# Designing a nanobody against an AbiEii/AbiGii family toxin

The target is a nucleotidyl transferase AbiEii/AbiGii toxin family protein from Xanthomonadaceae.

Target sequence: MFSRPHHQRIETLLQGLDASFLADCGCYFAGGTAIALQLGEFRRSDDIDFVCASVEGYRRLREAVFAKGFEALAKRALPLLRPIRADQYGVRCVLGDAQAPVKFEIVREARIALTPGKERIGGVLLLSREDLFAEKLLANTDRGLDRSTLHRDLIDLLVMQMHWGPIPDAAWRKAREAYGESVDKALGQVSELLRQPARLRECLEAMDCDAGTRAALEAQLLGSH

Starting nanobody: QWQLVESGGGLVQAGGSLRLSCTASGFSFLFSTKGWYRQTAGNEREWVAAIASNGRTKYADSVKGRFTISRDNAKNTVYLQMNSLKPEDTAVYYCAAGSGSDLGDLGEYDYWGQGTPVTVSS

Co-folded model of the target and the binder:
């Protein structure tokens, strides 16, 4: 199904998760990998990220992990490089093997209300498109100016607009209710950083962005020049 | 602090052309819908044209084929090229910006410029 070897490995890992249990806890597949896999694998994405929409669901998740470890989340044995840890904010481990580790995280989302999407990857339920946009708006506000992120949250937002249309009104409302005008300020600031051609090229190369998407991003950020 | 600044208005003879500009600051241009409205004395503002963040455009029937909206992302500027002007195009033209999702809805515009007057004489 997916063409990139790392994305094939991620799909195989997702197929081993207990999708019914995760959905019952209000945990939805999200983040950069969920976006990249839906948008033609335009870039490499290395991690599995879920968001948990429910206080009660997160409590159930945490109790299950405490009692059974990673087995609570899996319908079959999966390669586990680091044991699962849970705290009040999230559940974290590393899956895969030493040559191809995959960071795994479920984060309790308390800033905004979330809804599941209608589609699945590897059997797990995706976060709605509207809330994928909202989560990326929040992420860009939190960390978009951090050069170590490669500004991927803004880049993802631009690519999402190319495929799915403008950011939905509800995503704007959710993000601004949580972070106010900082959402808009961060979008402007990160956009200005990426209007430097050498910086944009460096970021797109580091995330292994495909040629077509790279050309479209350069046109949007740099204009005719 | 965001703002929208219009320019390019003036007096022109019927059949002539003008190009309006609207420069945005303090707001992310790449993720907003921009629009042009116009207003004559004693009337409500009338929508003229809009351009979405992804470049799609829409026009009021009264200006289709004569007006073209465009954007320059590098300059945070949106343009309205007005050709074949008629006396009924006389109005104050306002630039507006909002985070609306789809041109079909034309969204709520959160920000407005101060307006630039256009007079088309016969």
């Amino acid at each position: 199904m997916f063409s990139r070897p790392h994305h094939q490995r991620i799909e195989t890992l997702l197929q081993g998760l207990d999708a019914s249990f995760l959905a019952d806890c209000g945990c939805y597949f999200a983040g950069g990998t969920a976006i990249a896999l839906q948008l033609g694998e335009f870039r490499r994405s290395d991690d599995i990220d879920f968001v948990c929409a429910s206080v009660e669901g997160y409590r159930r998740l945490r109790e299950a992990v405490f009692a059974k470890g990673f087995e609570a989340l899996a319908k079959r044995a999966l390669p586990l490089l680091r044991p699962i840890r849970a705290d009040q904010y999230g559940v974290r481990c590393v899956l895969g093997d030493a040559q191809a580790p995959v960071k795994f995280e479920i984060v309790r989302e308390a800033r905004i209300a979330l809804t599941p999407g209608k589609e699945r990857i590897g059997g797990v339920l995706l976060l709605s498109r509207e809330d994928l946009f909202a989560e990326k708006l929040l992420a860009n506000t939190d960390r978009g100016l951090d050069r170590s992120t490669l500004h991927r949250d803004l880049i993802d937002l631009l690519v999402m607009q190319m495929h799915w249309g403008p950011i939905p009104d509800a995503a704007w409302r959710k993000a601004r209710e949580a972070y106010g005008e900082s959402v808009d300020k961060a979008l402007g600031q990160v956009s200005e950083l990426l209007r430097q051609p050498a910086r944009l090229r460096e970021c797109l190369e580091a995330m292994d962005c495909d040629a077509g998407t790279r050309a479209a991003l350069e046109a949007q950020l740099l204009g005719s020049h | 602090q965001w703002q929208l600044v219009e320019s390019g208005g003036g007096l022109v003879q019927a059949g002539g052309s003008l190009r309006l500009s609207c420069t945005a600051s303090g707001f992310s241009f790449l993720f907003s819908t921009k629009g042009w409205y116009r207003q004559t004395a004693g009337n409500e503002r009338e929508w003229v044209a809009a351009i979405a963040s992804n470049g799609r455009t829409k026009y009021a029937d009264s200006v289709k084929g004569r007006f073209t909206i465009s954007r320059d992302n590098a300059k945070n500027t949106v343009y309205l090229q007005m050709n074949s002007l008629k006396p009924e195009d006389t109005a104050v033209y306002y630039c507006a910006a909002g985070s609306g999702s789809d041109l079909g809805d034309l969204g709520e515009y959160d920000y407005w410029g101060q307006g630039t007057p256009v007079t088309v004489s016969s």

Every structure and outcome here comes from computational prediction, not from an assay.

## 1. L30→Y, S53→D, S99→D

The binder's L30, in CDR1, rests against target L158. S53 in CDR2 hydrogen-bonds to target Q161, and S99 in CDR3 to target W172 and R176. Should a tyrosine and two aspartates go into affinity maturation?

No; they are predicted to undermine binding severely. The variant cannot be placed reliably, so its contacts are unknown. Burying charges where neutral serines sat may be costly.

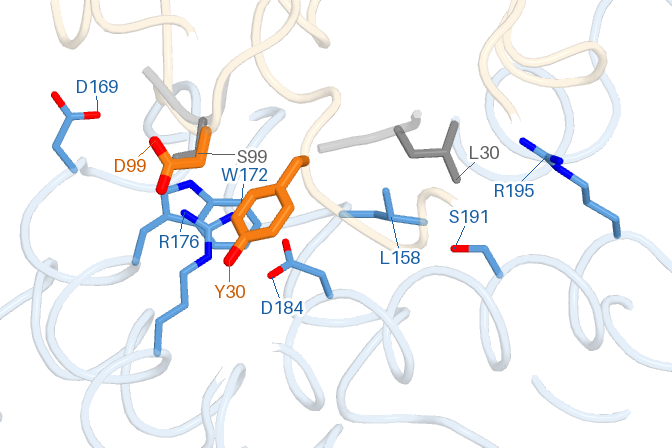
L30→Y and S99→D laid onto the parent's pose near target L158, W172 and R176, with old side chains gray, new ones orange and target residues blue. Dashes in these pictures mark polar contacts in a single prediction; the text counts only contacts that most of the models share.

## 2. F27→W, F31→I, N54→Y

In CDR1, F27 touches target D184, while F31 nestles among target L154, L157, L158, Q161, I167, W172 and L187. N54 in CDR2 meets target P166. Does this variant bind more tightly than the parent sequence?

No, far less tightly, by prediction, and no trustworthy pose emerges. Isoleucine may underfill the largely hydrophobic pocket, though either enlarged side chain could also be responsible.

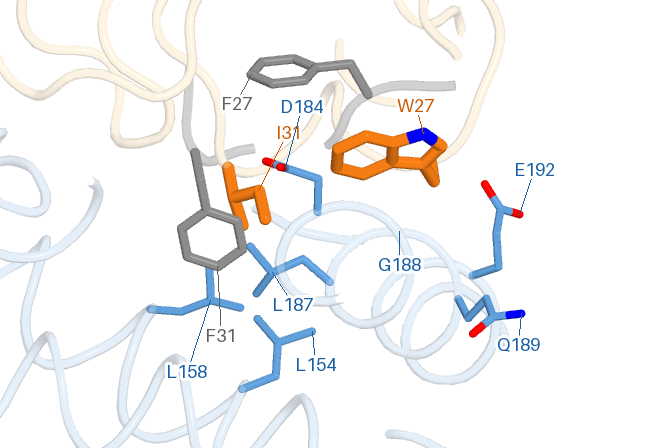
F31→I and F27→W with target L154, L158, D184 and L187.

## 3. S99→Y, D110→Y

In CDR3, S99 bonds to target W172 and R176, and D110 only grazes R176. Do two tyrosines leave binding unchanged?

Yes, predicted binding is about the same, and the parent sequence stays. Y99 lies against target W172 and D184, trading serine's hydrogen bonds for one to D184; Y110 makes no lasting contact. Gains and losses may cancel.

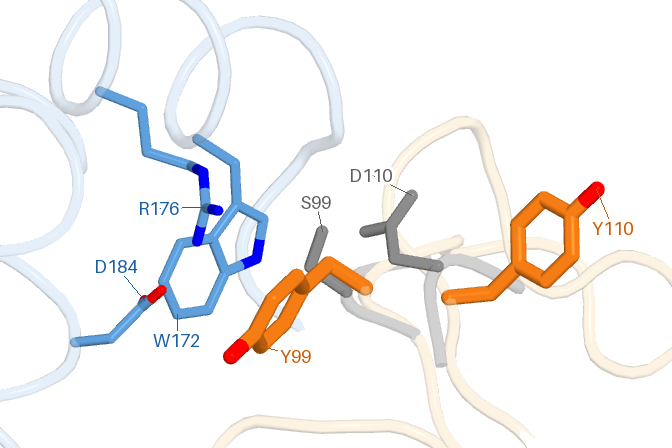
S99→Y and D110→Y with target W172, R176 and D184.

## 4. F31→M, G100→K, S101→D

F31 fills the target's hydrophobic pocket. In CDR3, G100 brushes target D169, and the backbone of S101 bonds to it. Would you estimate that these substitutions strengthen, weaken or preserve binding?

They weaken it greatly, by this computed estimate, leaving no dependable pose. Losing the aromatic ring is one plausible cause; setting an aspartate beside target D169 is another.

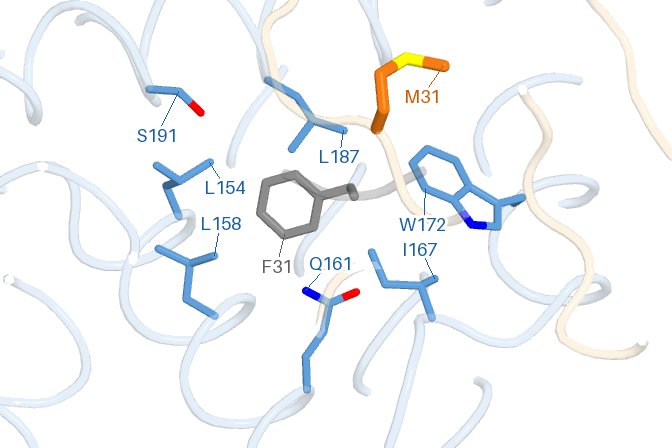
F31→M laid onto the parent's pose among target L154, L158, I167 and W172.

## 5. F27→N, L30→D

The binder's F27 and L30 lean on target D184 and L158, respectively. What is your view: do polar replacements make it stick better?

No, predicted binding is much worse, and the binder's placement becomes uncertain. CDR1 probably needs nonpolar surface here, and aspartate is a poor partner for leucine.

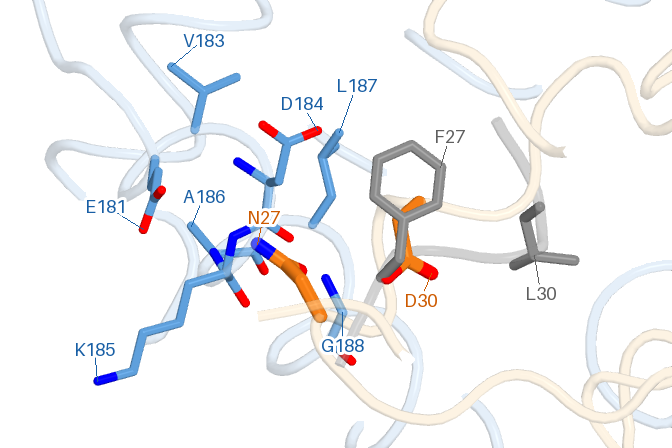
L30→D and F27→N laid onto the parent's pose near target D184, L187 and G188.

## 6. S28→I, G98→M, S99→T

S28 in CDR1 touches target L187. In CDR3, G98 has no stable partner, while S99 bonds to target W172 and R176. Should these substitutions be taken forward?

Yes; they are predicted to boost binding and join the parent sequence. I28 reaches target D184 as well as L187, T99 keeps serine's bonds, and M98 finds no partner. The branched side chains may fit more snugly, but their contributions cannot be separated.

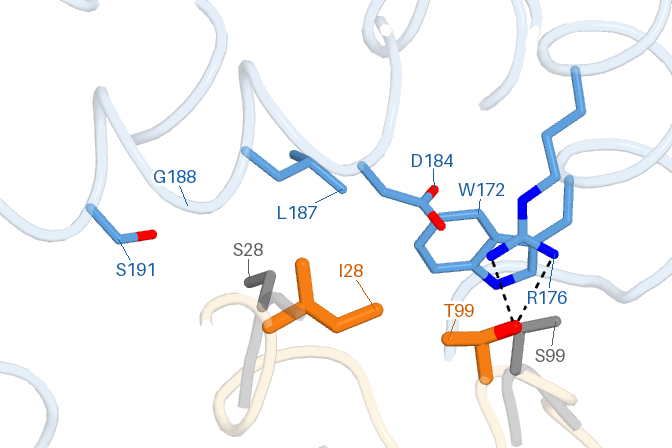
S99→T and S28→I with target W172, R176, D184 and L187.

## 7. T57→P, K58→E, D102→R, L106→R

T57 and K58 in CDR2 and L106 in CDR3 make no sustained target contact. D102, also in CDR3, skims target D169. Does this variant hold on more tightly than its parent?

Yes, more tightly in the prediction, and all four substitutions are kept. R102 forms a salt bridge with target D169, and framework A74 gains a backbone hydrogen bond to target Q220. The other new residues remain unengaged. Replacing a like charge with an opposite one plausibly helps, though it is not tested alone.

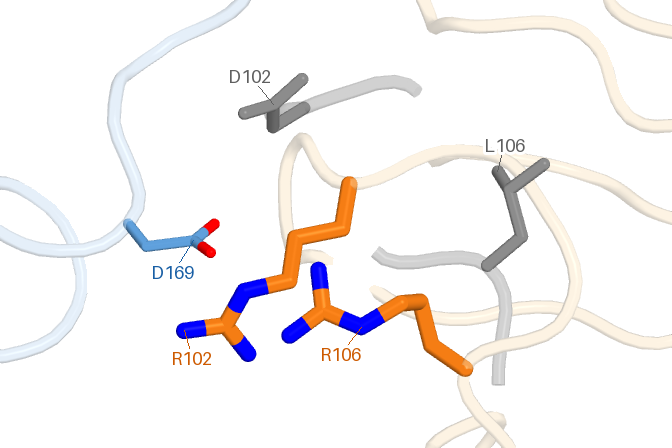
D102→R and L106→R with target D169.

## 8. I28→S, A52→S, E108→T

I28 contacts target D184 and L187, A52 in CDR2 just reaches target P166, and E108 in CDR3 has no regular partner. Is binding left unchanged?

Yes, essentially, as modelled, so the parent sequence stands. S28 keeps only target L187, while S52 and T108 behave like their predecessors. This suggests that isoleucine at 28 is dispensable here.

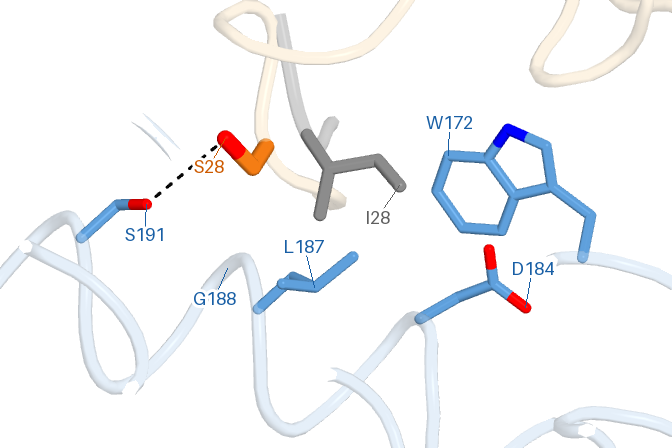
I28→S with target W172, D184 and L187.

## 9. L30→I, T99→R, S101→T

L30 touches target L158 and bonds through its backbone to Q161. T99 engages target W172 and R176, and S101 meets target P166 and D169. What is your best estimate: stronger, weaker or preserved binding?

Much weaker, the prediction says. I30 loses target L158. R99 gains salt bridges to target E181 and D184, but leaves W172 and brings its positive charge near R176. T101 keeps serine's contacts and adds a bond to the backbone of target I167, so suspicion falls mainly on the other two substitutions.

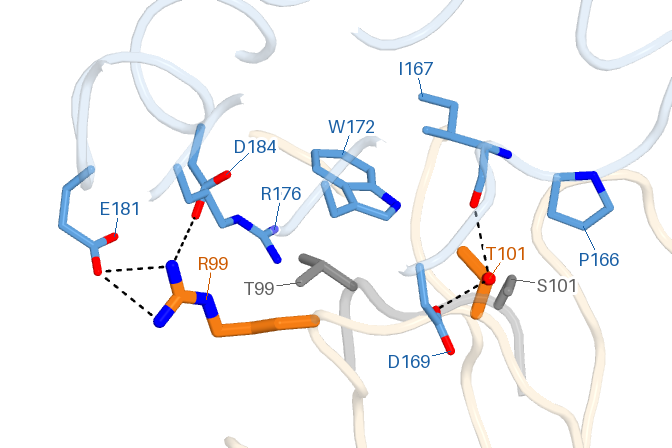
S101→T and T99→R with target D169, W172, R176, E181 and D184.

## 10. S101→T, G104→R, G107→S

S101 touches target P166 and hydrogen-bonds to D169; neither CDR3 glycine has a steady target partner. Do you think this combination makes the binder stick better?

Yes, it improves predicted binding and becomes the parent sequence. T101 keeps the bonds to target D169 and now rests against it rather than P166. R104 and S107 gain no contacts. Threonine's methyl may improve the fit, or replacing glycines may stiffen the loop.

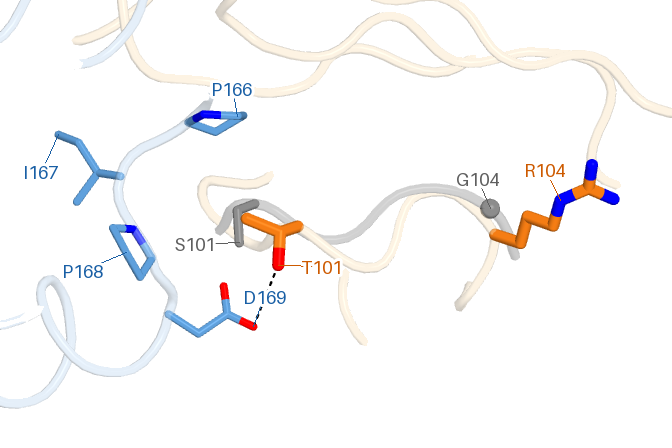
S101→T and G104→R with target P166, I167 and D169.

## 11. L30→I, F31→L, T101→Q

L30 sits against target L158, F31 occupies the neighbouring pocket, and T101 bonds to target D169. Do these substitutions belong in affinity maturation?

No; they are expected to damage binding badly, and no reliable pose is found. Both CDR1 replacements remain hydrophobic, so shape may matter as much as greasiness, although the longer glutamine could also disrupt CDR3.

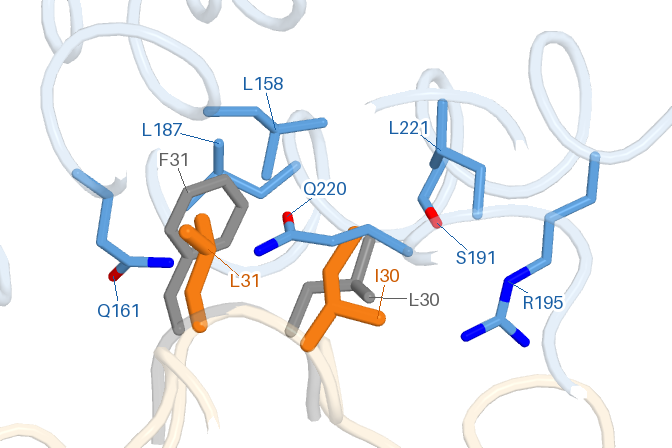
F31→L and L30→I with target L158, Q161 and L187.

## 12. I28→S, P57→T, T99→S, T101→S

Each substitution restores a starting residue. I28 touches target D184 and L187, P57 has no firm contact, T99 engages target W172 and R176, and T101 holds target D169. Does the reverted variant bind more tightly?

No, it is predicted to bind far less tightly. S99 keeps its contacts, but S28 loses target D184, and S101, though touching target P166, retains only its backbone bond to D169. Framework A74 lets go of target Q220 and L222. Since I28→S was tolerated earlier, the other reversions, or their combination, seem likelier causes.

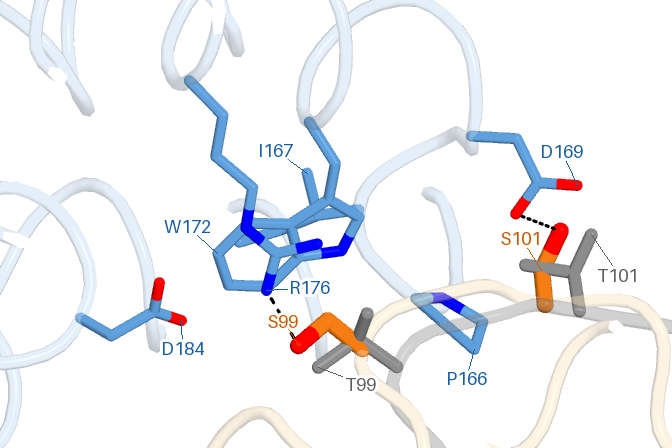
T99→S and T101→S with target P166, D169, W172 and R176.

## 13. K34→M, D105→E

Neither K34 in CDR1 nor D105 in CDR3 consistently touches the target. Does replacing them leave binding unchanged?

No, predicted binding goes up, and both substitutions enter the parent sequence. Neither new residue engages the target, so the contacts do not explain the gain. An indirect effect on loop shape is possible.

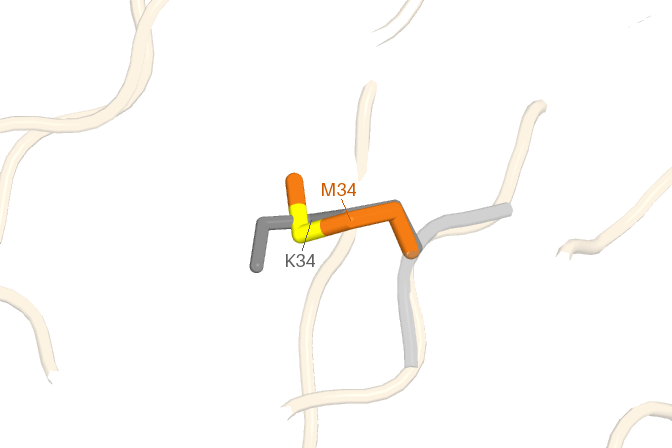
K34→M, with no target residue close enough to be drawn.

## 14. I28→P, D110→T

I28 now lies against target W172, D184 and L187, while D110 has no stable contact. Would you expect these substitutions to strengthen, weaken or preserve binding?

They weaken it sharply, by the computed estimate. P28 keeps the same neighbours and T110 stays unengaged. The binder's F31 and Y111 gain contacts with target Q161 and D184, respectively, but N54 loses target P166, and framework N73 and A74 lose their bonds to target Q220. Proline's constrained backbone may shift how the whole binder sits.

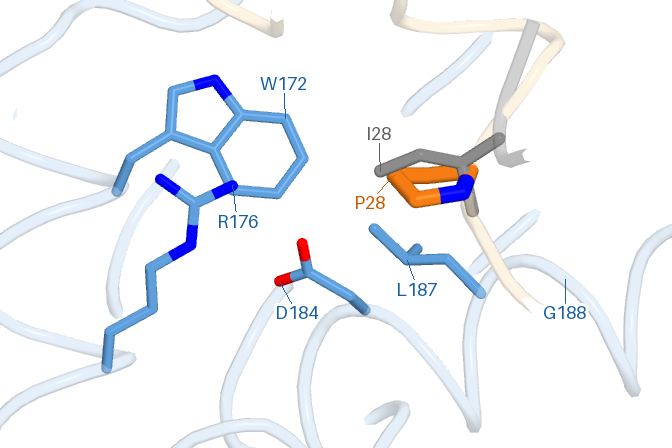
I28→P with target W172, D184 and L187.

## 15. I28→V, L30→F, T99→R, G100→E

I28 touches target W172, D184 and L187, and L30 meets target L158 and Q161. T99 holds target W172 and R176, while G100 grazes target D169. In your view, does this set improve the binder's grip?

No, modelled binding is much worse. F30 reaches further, to target S191, R195 and L221, but V28 keeps only target L187. R99 again bridges to target E181 and D184 while abandoning W172 and approaching R176, and E100 sits near target D169. Like-charge repulsion and the loss of the tryptophan contacts probably outweigh the additions.

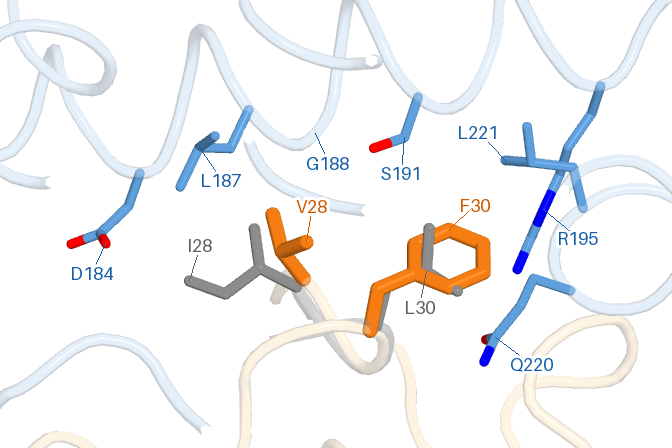
L30→F and I28→V with target L187, S191, R195 and L221.

## 16. S53→R, T99→E, G100→H

S53 hydrogen-bonds to target Q161, T99 bonds to target W172 and R176, and G100 lies at the edge of target D169. Should these larger residues go forward?

No; they are predicted to undermine binding heavily, with no credible pose. Glutamate might seem a natural partner for target R176, but enlarging three small residues may crowd the interface.

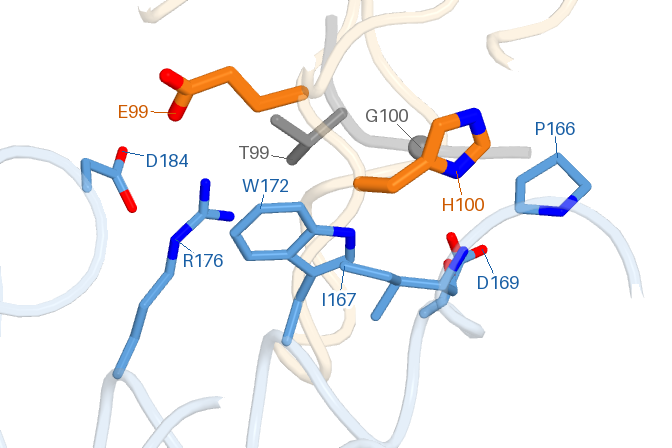
T99→E and G100→H laid onto the parent's pose near target D169, W172 and R176.

## What this target wants from a binder

The best design comes from trial 13 and is predicted to bind far better than the start, with a confidently modelled interface. It carries S28→I, K34→M, T57→P, K58→E, G98→M, S99→T, S101→T, D102→R, G104→R, D105→E, L106→R and G107→S.

Final sequence: QWQLVESGGGLVQAGGSLRLSCTASGFIFLFSTMGWYRQTAGNEREWVAAIASNGRPEYADSVKGRFTISRDNAKNTVYLQMNSLKPEDTAVYYCAAMTGTRLRERSEYDYWGQGTPVTVSS

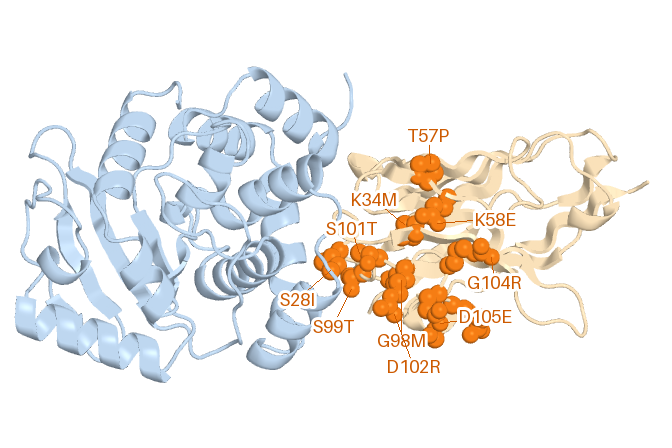
The final complex, with the target pale blue, the binder pale orange and side chains that differ from the start as orange spheres.

The predictions favor a hydrophobic CDR1: F31 in the pocket lined by target L154, L157, L158, I167, W172 and L187, and L30 against target L158. Position 28 accepts isoleucine or, in one background, serine. Around this core, S53 bonds to target Q161, N54 rests on target P166, and framework N73, A74 and N76 hold the target's R195 and Q220 region.

In CDR3, they favor small hydroxyl-bearing residues: T99 against target W172 and R176, and T101 at target D169. Tyrosine at 99, which keeps touching the tryptophan, appears tolerated. Arginine at 102 plausibly suits target D169, though its salt bridge is not among the final design's contacts.

They disfavor variants that replace F31 or L30, put proline at 28, charge positions 53 or 99, enlarge G100, or add acidic residues beside target D169. Because the substitutions always came in groups, each of these individual preferences remains an inference.